Student: The target is a DUF4286 domain-containing protein: MTRKALLLVHSNAVDGQDDDFNSWYDQVHIPQLLERVPGVVRASRYEASPDRRPLPERYLAVYEIEADDPAAVVKAINKAAAGGELDMSPAMDVSRPPVMALYEPLGGR

The starting nanobody, numbered sequentially along its chain, is: EVQLVESGGGLVQAGGSLRLSCVASGITLGDYPIAWYRQPPGNERDWVATIFASLVAYADSVKGRFTVSRDNAKNTLYLQMNSLEPEDTATYYCWDHERQIWGQGTLVTVSS

Backbone model:
């Protein structure tokens, strides 16, 4: 049975490399995810608002997931990244590594 | 249950090399950010390096001397430490960032 979920990925760019980070994320990373990882159906990106910024991560990617097992899609994303299936950018700050959170619908609303 | 177990610590002369291992169970190392930290005697834990996917970041104090690598078949993370200095003396820990789980640590003593 196909299920819907949201994967929220909070991340930071290496200091001074935001332009490279955002360009890679939008032009390389998201297209590769949509093409190469089954179950990732849409992606959108956000920057933390200066009005309300309680989290240390400046950037957010929101992925819409449709799969029988959304948690397995998250594992597939990480495996693809670790295995070289995704082109990762050194502009991503892994000293402050990404935080991934998976959310499922409340009762199909 | 997630566990991280470090090994490979010991006594080494300044200028020497050591390789530390961190064996994981209950997780697949490639799927999660995993870090090395170290705690010098009487001090707080200091970040050493983090690996996530194909990316590695190092603390400035170890850059060029320490290398992180991963053996997926053994679910093991390595820290190769070269050109060791007395200030590298510490207990070295693995850290799973997502689960906030520490390993037990392995002691490295670098003598002058």
């Amino acid at each position: 049975m196909t299920r819907k979920a949201l994967l929220l990925v909070h991340s930071n760019a290496v200091d001074g490399q935001d332009d490279d980070f955002n360009s890679w994320y939008d032009q390389v990373h998201i297209p590769q995810l949509l093409e190469r990882v089954p179950g990732v159906v849409r992606a959108s990106r956000y920057e933390a608002s200066p009005d309300r910024r309680p989290l240390p991560e400046r950037y957010l990617a929101v992925y819409e997931i449709e799969a029988d097992d959304p948690a397995a899609v998250v594992k597939a994303i990480n495996k693809a990244a670790a295995g070289g299936e995704l082109d990762m950018s050194p502009a991503m700050d892994v000293s402050r590594p990404p935080v991934m959170a998976l959310y499922e619908p409340l009762g199909g609303r | 249950e997630v566990q991280l177990v470090e090994s490979g610590g010991g006594l080494v002369q300044a200028g020497g090399s050591l390789r530390l291992s961190c064996v994981a169970s209950g997780i697949t190392l490639g799927d999660y950010p995993i870090a090395w930290y170290r705690q010098p005697p009487g001090n707080e834990r200091d970040w050493v390096a983090t690996i996530f996917a194909s990316l590695v970041a190092y603390a400035d104090s170890v850059k060029g001397r320490f290398t992180v690598s991963r053996d997926n078949a053994k679910n093991t993370l390595y820290l190769q430490m070269n050109s060791l200095e007395p200030e590298d003396t510490a207990t070295y820990y693995c850290w799973d960032h997502e689960r906030q789980i520490w390993g037990q640590g392995t002691l490295v003593t670098v003598s002058s």

Tutor: All structures and binding effects here are computed estimates, untested by experiment.

Student: In the first round, do the binder changes Y32S and A53E weaken or strengthen binding?

Tutor: They are predicted to weaken it. In CDR1, Ser32 loses Tyr32's faint contact with target Lys75. In CDR2, Glu53 keeps alanine's contacts with target Ala81 and Met88 and hydrogen-bonds to the Ala82 backbone, while binder Leu55 trades target Met88 for Pro90. A charge beside nonpolar residues may cost more than the new bond repays.

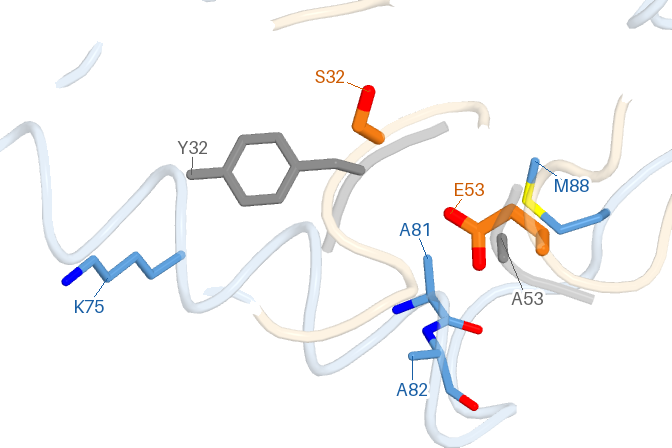
A53E and Y32S, old side chains gray and new ones orange, with target Lys75, Ala81, Ala82 and Met88 in blue. In every panel, a dashed line is a polar contact in that particular model; a bond that most other predictions lack is treated as absent in the text.

Student: Does binding get worse or better with Y32R and T50R?

Tutor: Far worse, the predictions say. No reliable bound arrangement emerges, so the new contacts are unknown. Binder Thr50 originally rests against target Val94, where a long, charged arginine plausibly fits poorly.

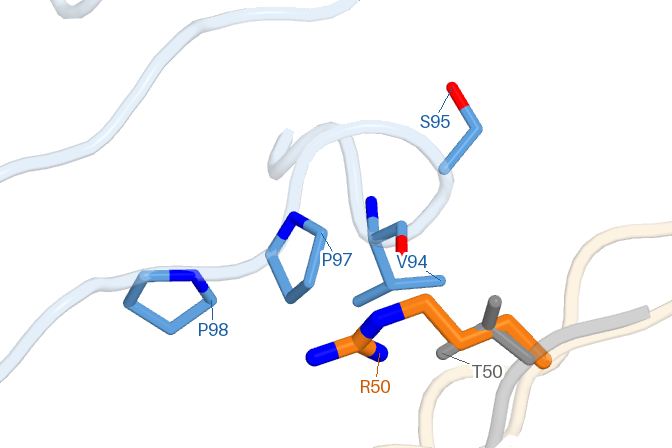
T50R laid onto the earlier design's pose, with target Val94, Ser95, Pro97 and Pro98.

Student: Where does the P33I, L55M and V56L variant land relative to the start?

Tutor: Far below it in predicted binding. Binder Ile33 adds target Pro98 to the existing Pro97 contact, Met55 loses target Ser89, and position 56 still only grazes target Val94. Binder Asp31 stops packing against target Asn78, though CDR3 gains hydrogen bonds. These mixed shifts don't explain so large a drop.

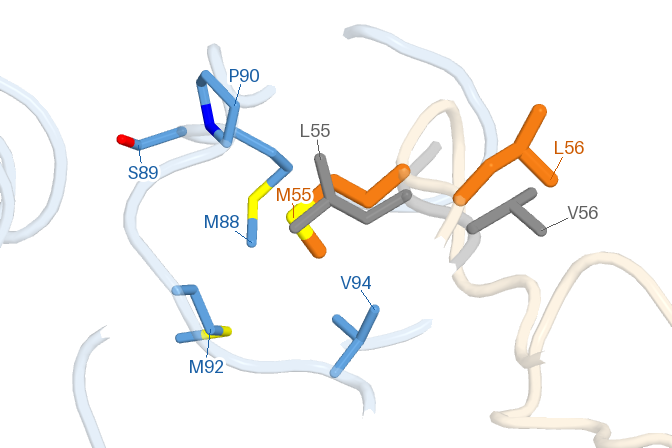
L55M and V56L, with target Met88, Ser89, Met92 and Val94.

Student: Is D31P a neutral change as far as binding goes?

Tutor: No, it's predicted to be detrimental. Binder Pro31 still lies against target Asn78 but lacks Asp31's backbone hydrogen bond to it. Proline restricts the backbone and has no amide hydrogen, so it may remove that bond with nothing in return.

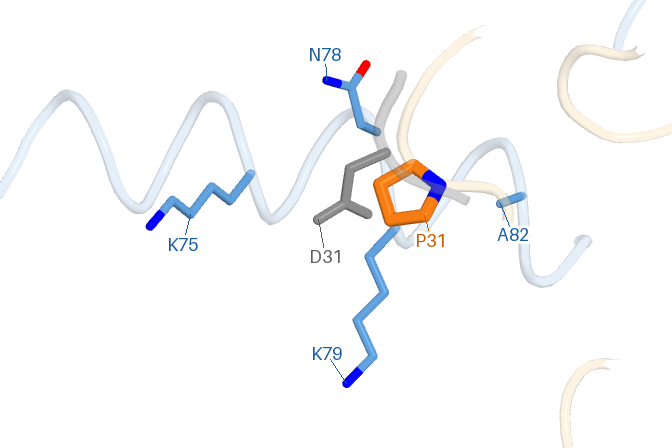
D31P, with target Lys75, Asn78, Lys79 and Ala82.

Student: Do D31L, A57K and H97I favor binding or disfavor it?

Tutor: They strongly disfavor it in the model. Binder Leu31 also loses the backbone bond to target Asn78, while Ile97 keeps histidine's contact with target Pro97. Binder Lys57 stays against target Val94 and Ser95 and adds a salt bridge to Asp93. Exposed salt bridges often contribute little, and this one apparently cannot rescue the combination.

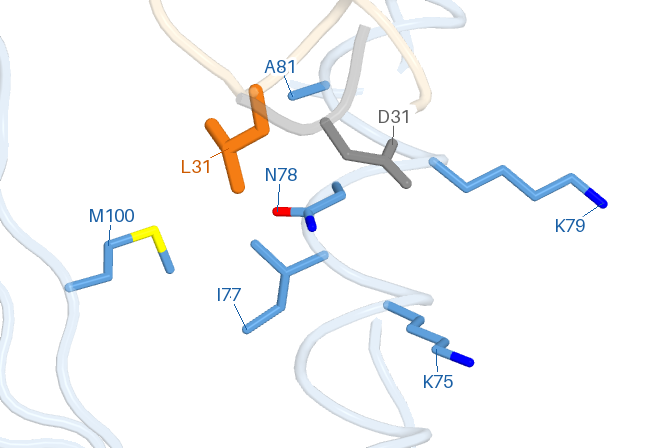
D31L, with target Lys75, Asn78, Lys79 and Ala81.

Student: After G30R, P33Y and Q100K, does the nanobody bind more or less avidly?

Tutor: More avidly, by prediction, making this the current lead. Binder Pro33 touches only target Pro97, whereas Tyr33 spans Met92, Val94, Pro97 and Pro98, a nonpolar patch well suited to an aromatic ring. Binder Arg30, Phe52 and Ala53 settle against Ala82 on the target's helix, while binder Asp31 lets go of target Asn78. Binder Lys100 makes no lasting contact. Tyrosine is a tempting explanation, but the changes arrive together.

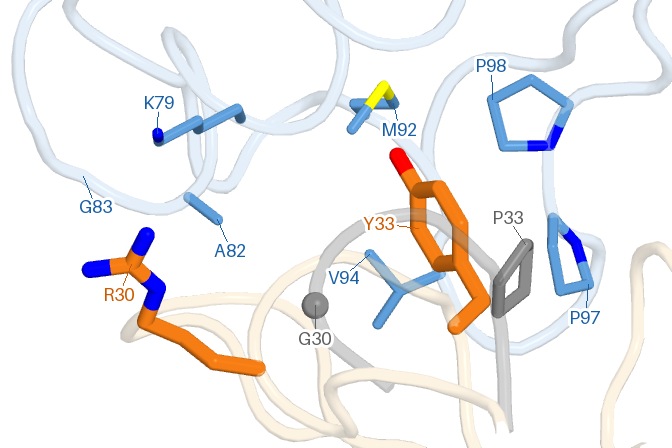
P33Y and G30R, with target Ala82, Met92, Val94, Pro97 and Pro98.

Student: Do R30V, D31Q and Y33F weaken or strengthen that lead's binding?

Tutor: Neither; predicted binding is about steady, and the lead stays. Binder Phe33 covers the same patch as tyrosine, Val30 still meets target Ala82, and Gln31 adds target Asn78 to Asp31's contact with Lys79. The tyrosine hydroxyl and arginine charge seem dispensable in this combination.

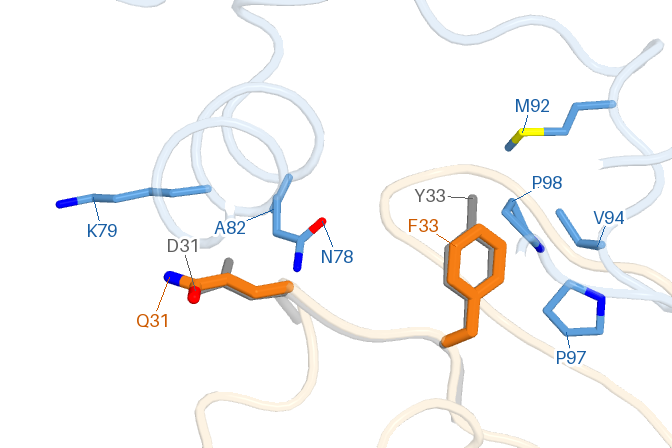
Y33F and D31Q, with target Asn78, Lys79, Met92, Val94, Pro97 and Pro98.

Student: Does binding get worse or better with Y33P and I34M?

Tutor: Most likely neither, according to the model, so neither change is kept. Binder Pro33 retreats to target Pro97 alone, and position 34 stays off the interface. However, binder Asp31 regains its backbone bond to target Asn78 and forms a salt bridge with Lys75. Those gains, or Met34 itself, may offset the missing aromatic ring.

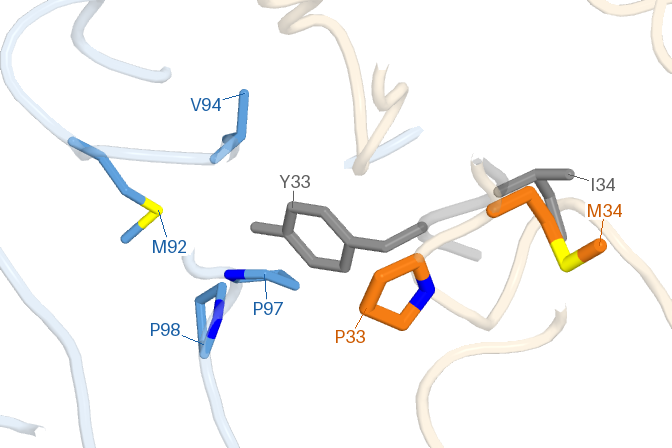
Y33P and I34M, with target Met92, Val94, Pro97 and Pro98.

Student: Where does the R30Q, Y33E and A57K variant land relative to the current lead?

Tutor: Far below it, with no dependable predicted complex. Glutamate replaces the binder ring covering the target's nonpolar patch, and burying a charge there would be costly, though the other changes may contribute.

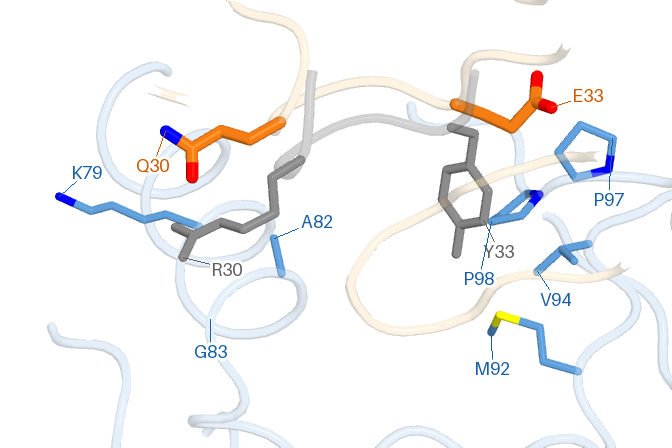
Y33E and R30Q, with target Ala82, Met92, Val94, Pro97 and Pro98.

Student: Are A57W and E98L neutral for binding?

Tutor: No, they're predicted to be highly detrimental, and the binder finds no convincing placement. In the lead, binder Ala57 sits against target Ser95, while Glu98 merely brushes target Asn78. Tryptophan may be too bulky for alanine's place, but its effect isn't isolated.

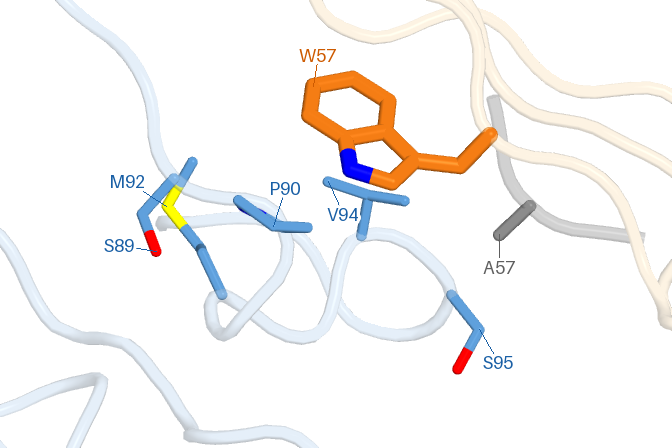
A57W, with target Met92, Val94 and Ser95.

Student: Do R30G and Y33E favor binding or disfavor it?

Tutor: They heavily disfavor it, as modeled. Binder Gly30 loses target Ala82, and Glu33 retains only Pro97 of the target patch. The binder shifts, and its Thr50 leaves target Val94. Again, a carboxylate looks like a poor substitute for the ring.

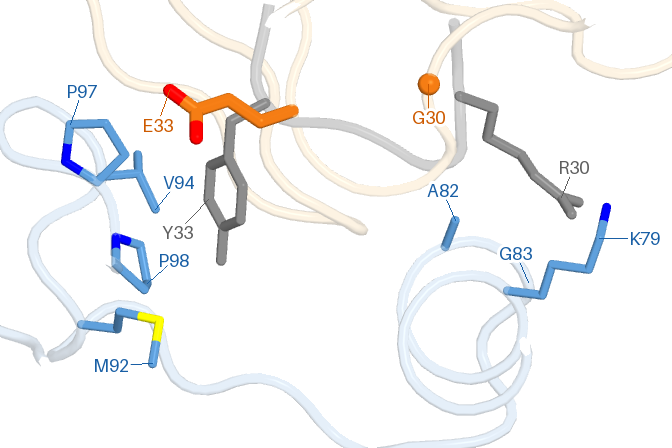
Y33E and R30G, with target Ala82, Met92, Val94, Pro97 and Pro98.

Student: After R30K, D31I and F52W, is binding more or less avid?

Tutor: Much less avid, by prediction. Binder positions 30 and 31 release target Ala82 and Lys79 as the nanobody repositions. Binder Phe52 lies on target Ala81 and Ala82, but Trp52 occupies the nonpolar patch, where binder Tyr33 loses target Met92 and Pro98. The rings may be competing for one surface.

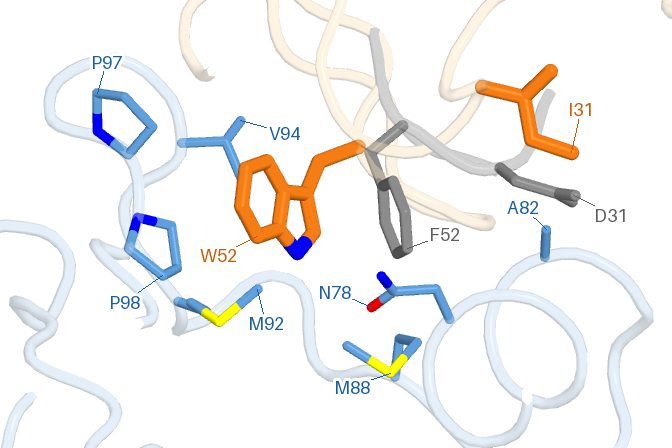
F52W and D31I, with target Ala82, Met92, Val94, Pro97 and Pro98.

Student: Do Y33R and V56A weaken or strengthen binding?

Tutor: They are expected to weaken it. Binder Arg33 keeps target Pro97, reaches Met100 and hydrogen-bonds to the Pro98 backbone, but gives up Met92 and Val94. The binder shifts, its Phe52 moving from the helix onto those vacated residues, while position 56 remains marginal. The new contacts apparently don't repay the rearrangement.

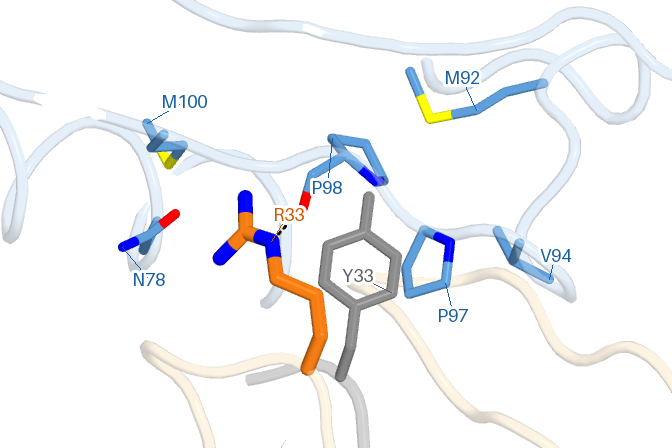
Y33R, with target Met92, Val94, Pro97, Pro98 and Met100.

Student: Does binding get worse or better with D31S and Y33F?

Tutor: Worse, the model suggests. Binder Phe33 preserves the patch contacts, but Ser31 only skims target Lys79, where Asp31 rests, and binder Phe52 loses target Ala82. Since Phe33 is tolerated alongside Val30 and Gln31, the short serine is a reasonable suspect.

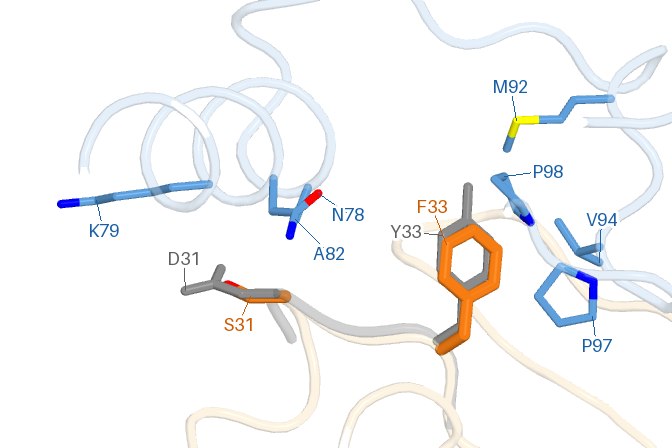
Y33F and D31S, with target Lys79, Ala82, Met92, Val94, Pro97 and Pro98.

Student: Where does the E98D and R99H variant land relative to the current lead?

Tutor: Above it in predicted binding, so both CDR3 changes carry forward. The shorter binder Asp98 loses a glancing contact with target Asn78, and position 99 has no stable target contact before or after. The contacts don't explain this gain.

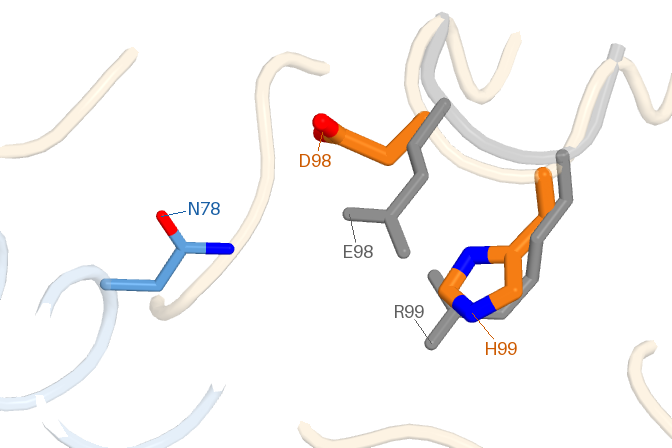
E98D and R99H, with target Asn78.

Student: Is I34M on its own a neutral change?

Tutor: No, it's predicted to be beneficial and joins the lead. Neither side chain at binder position 34 engages the target, but binder Ala57 gains contact with target Val94. Position 34 usually points into a nanobody's core, so methionine may subtly adjust how the loops sit.

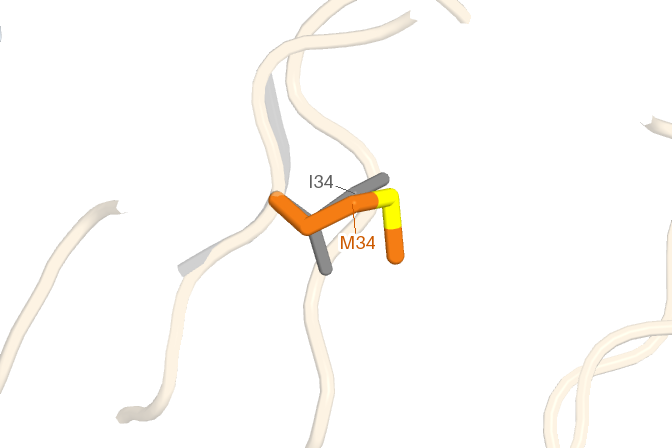
I34M, with no target residue close enough to be drawn.

Student: Do T50E and H97N favor binding or disfavor it?

Tutor: They sharply disfavor it in the predictions, leaving no trustworthy bound structure. In the lead, binder Thr50 meets target Val94, while binder His97 lies against target Pro97 and hydrogen-bonds to the Pro98 backbone. A charge beside valine, the loss of histidine, or both could be responsible.

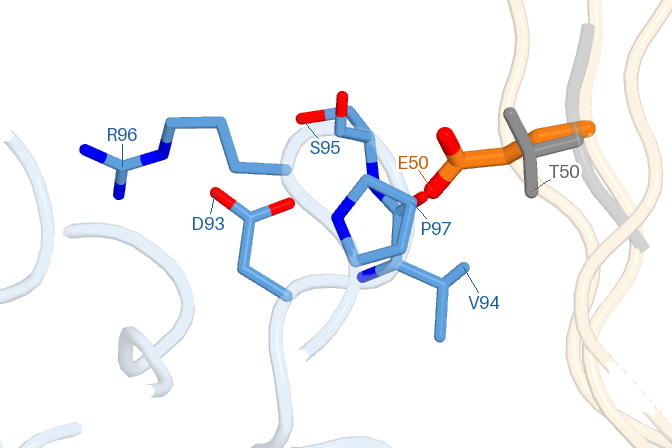
T50E laid onto the earlier design's pose, with target Asp93, Val94, Ser95 and Pro97.

Student: Which design comes out best overall?

Tutor: The one carrying G30R, P33Y, I34M, E98D, R99H and Q100K. Its interface is confidently modeled, and its predicted binding is far better than the start's.

Its sequence is: EVQLVESGGGLVQAGGSLRLSCVASGITLRDYYMAWYRQPPGNERDWVATIFASLVAYADSVKGRFTVSRDNAKNTLYLQMNSLEPEDTATYYCWDHDHKIWGQGTLVTVSS

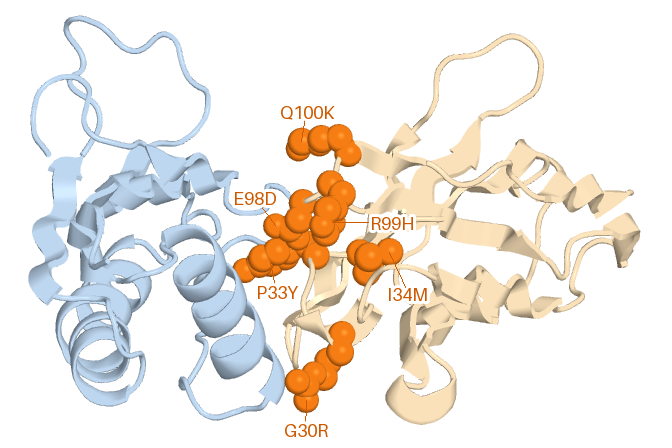
The final complex, with the target pale blue, the binder pale orange and side chains that differ from the start as orange spheres.

Student: What does this target want from a binder?

Tutor: The predictions favor broad, uncharged coverage of target Met92, Val94, Pro97 and Pro98. An aromatic ring at binder position 33 supplies it, although proline holds level when paired with Met34. Around it, binder Thr50, Leu55 and Ala57 offer compact or aliphatic side chains to target Val94, framework Trp47 meets target Ser95, and binder His97 engages target Pro97 and the Pro98 backbone.

Against the target helix, they favor binder Phe52, with side chains at 30 and 31 long enough to reach target Ala82 and Lys79. Binder Met34 and the Asp98 and His99 pair help without steady target contact.

They argue against charge at binder positions 33, 50 and 53, extra bulk at 52 and 57, and proline at 31, though only that proline is tried alone. A new hydrogen bond or salt bridge is no assurance of better predicted binding on this largely nonpolar surface.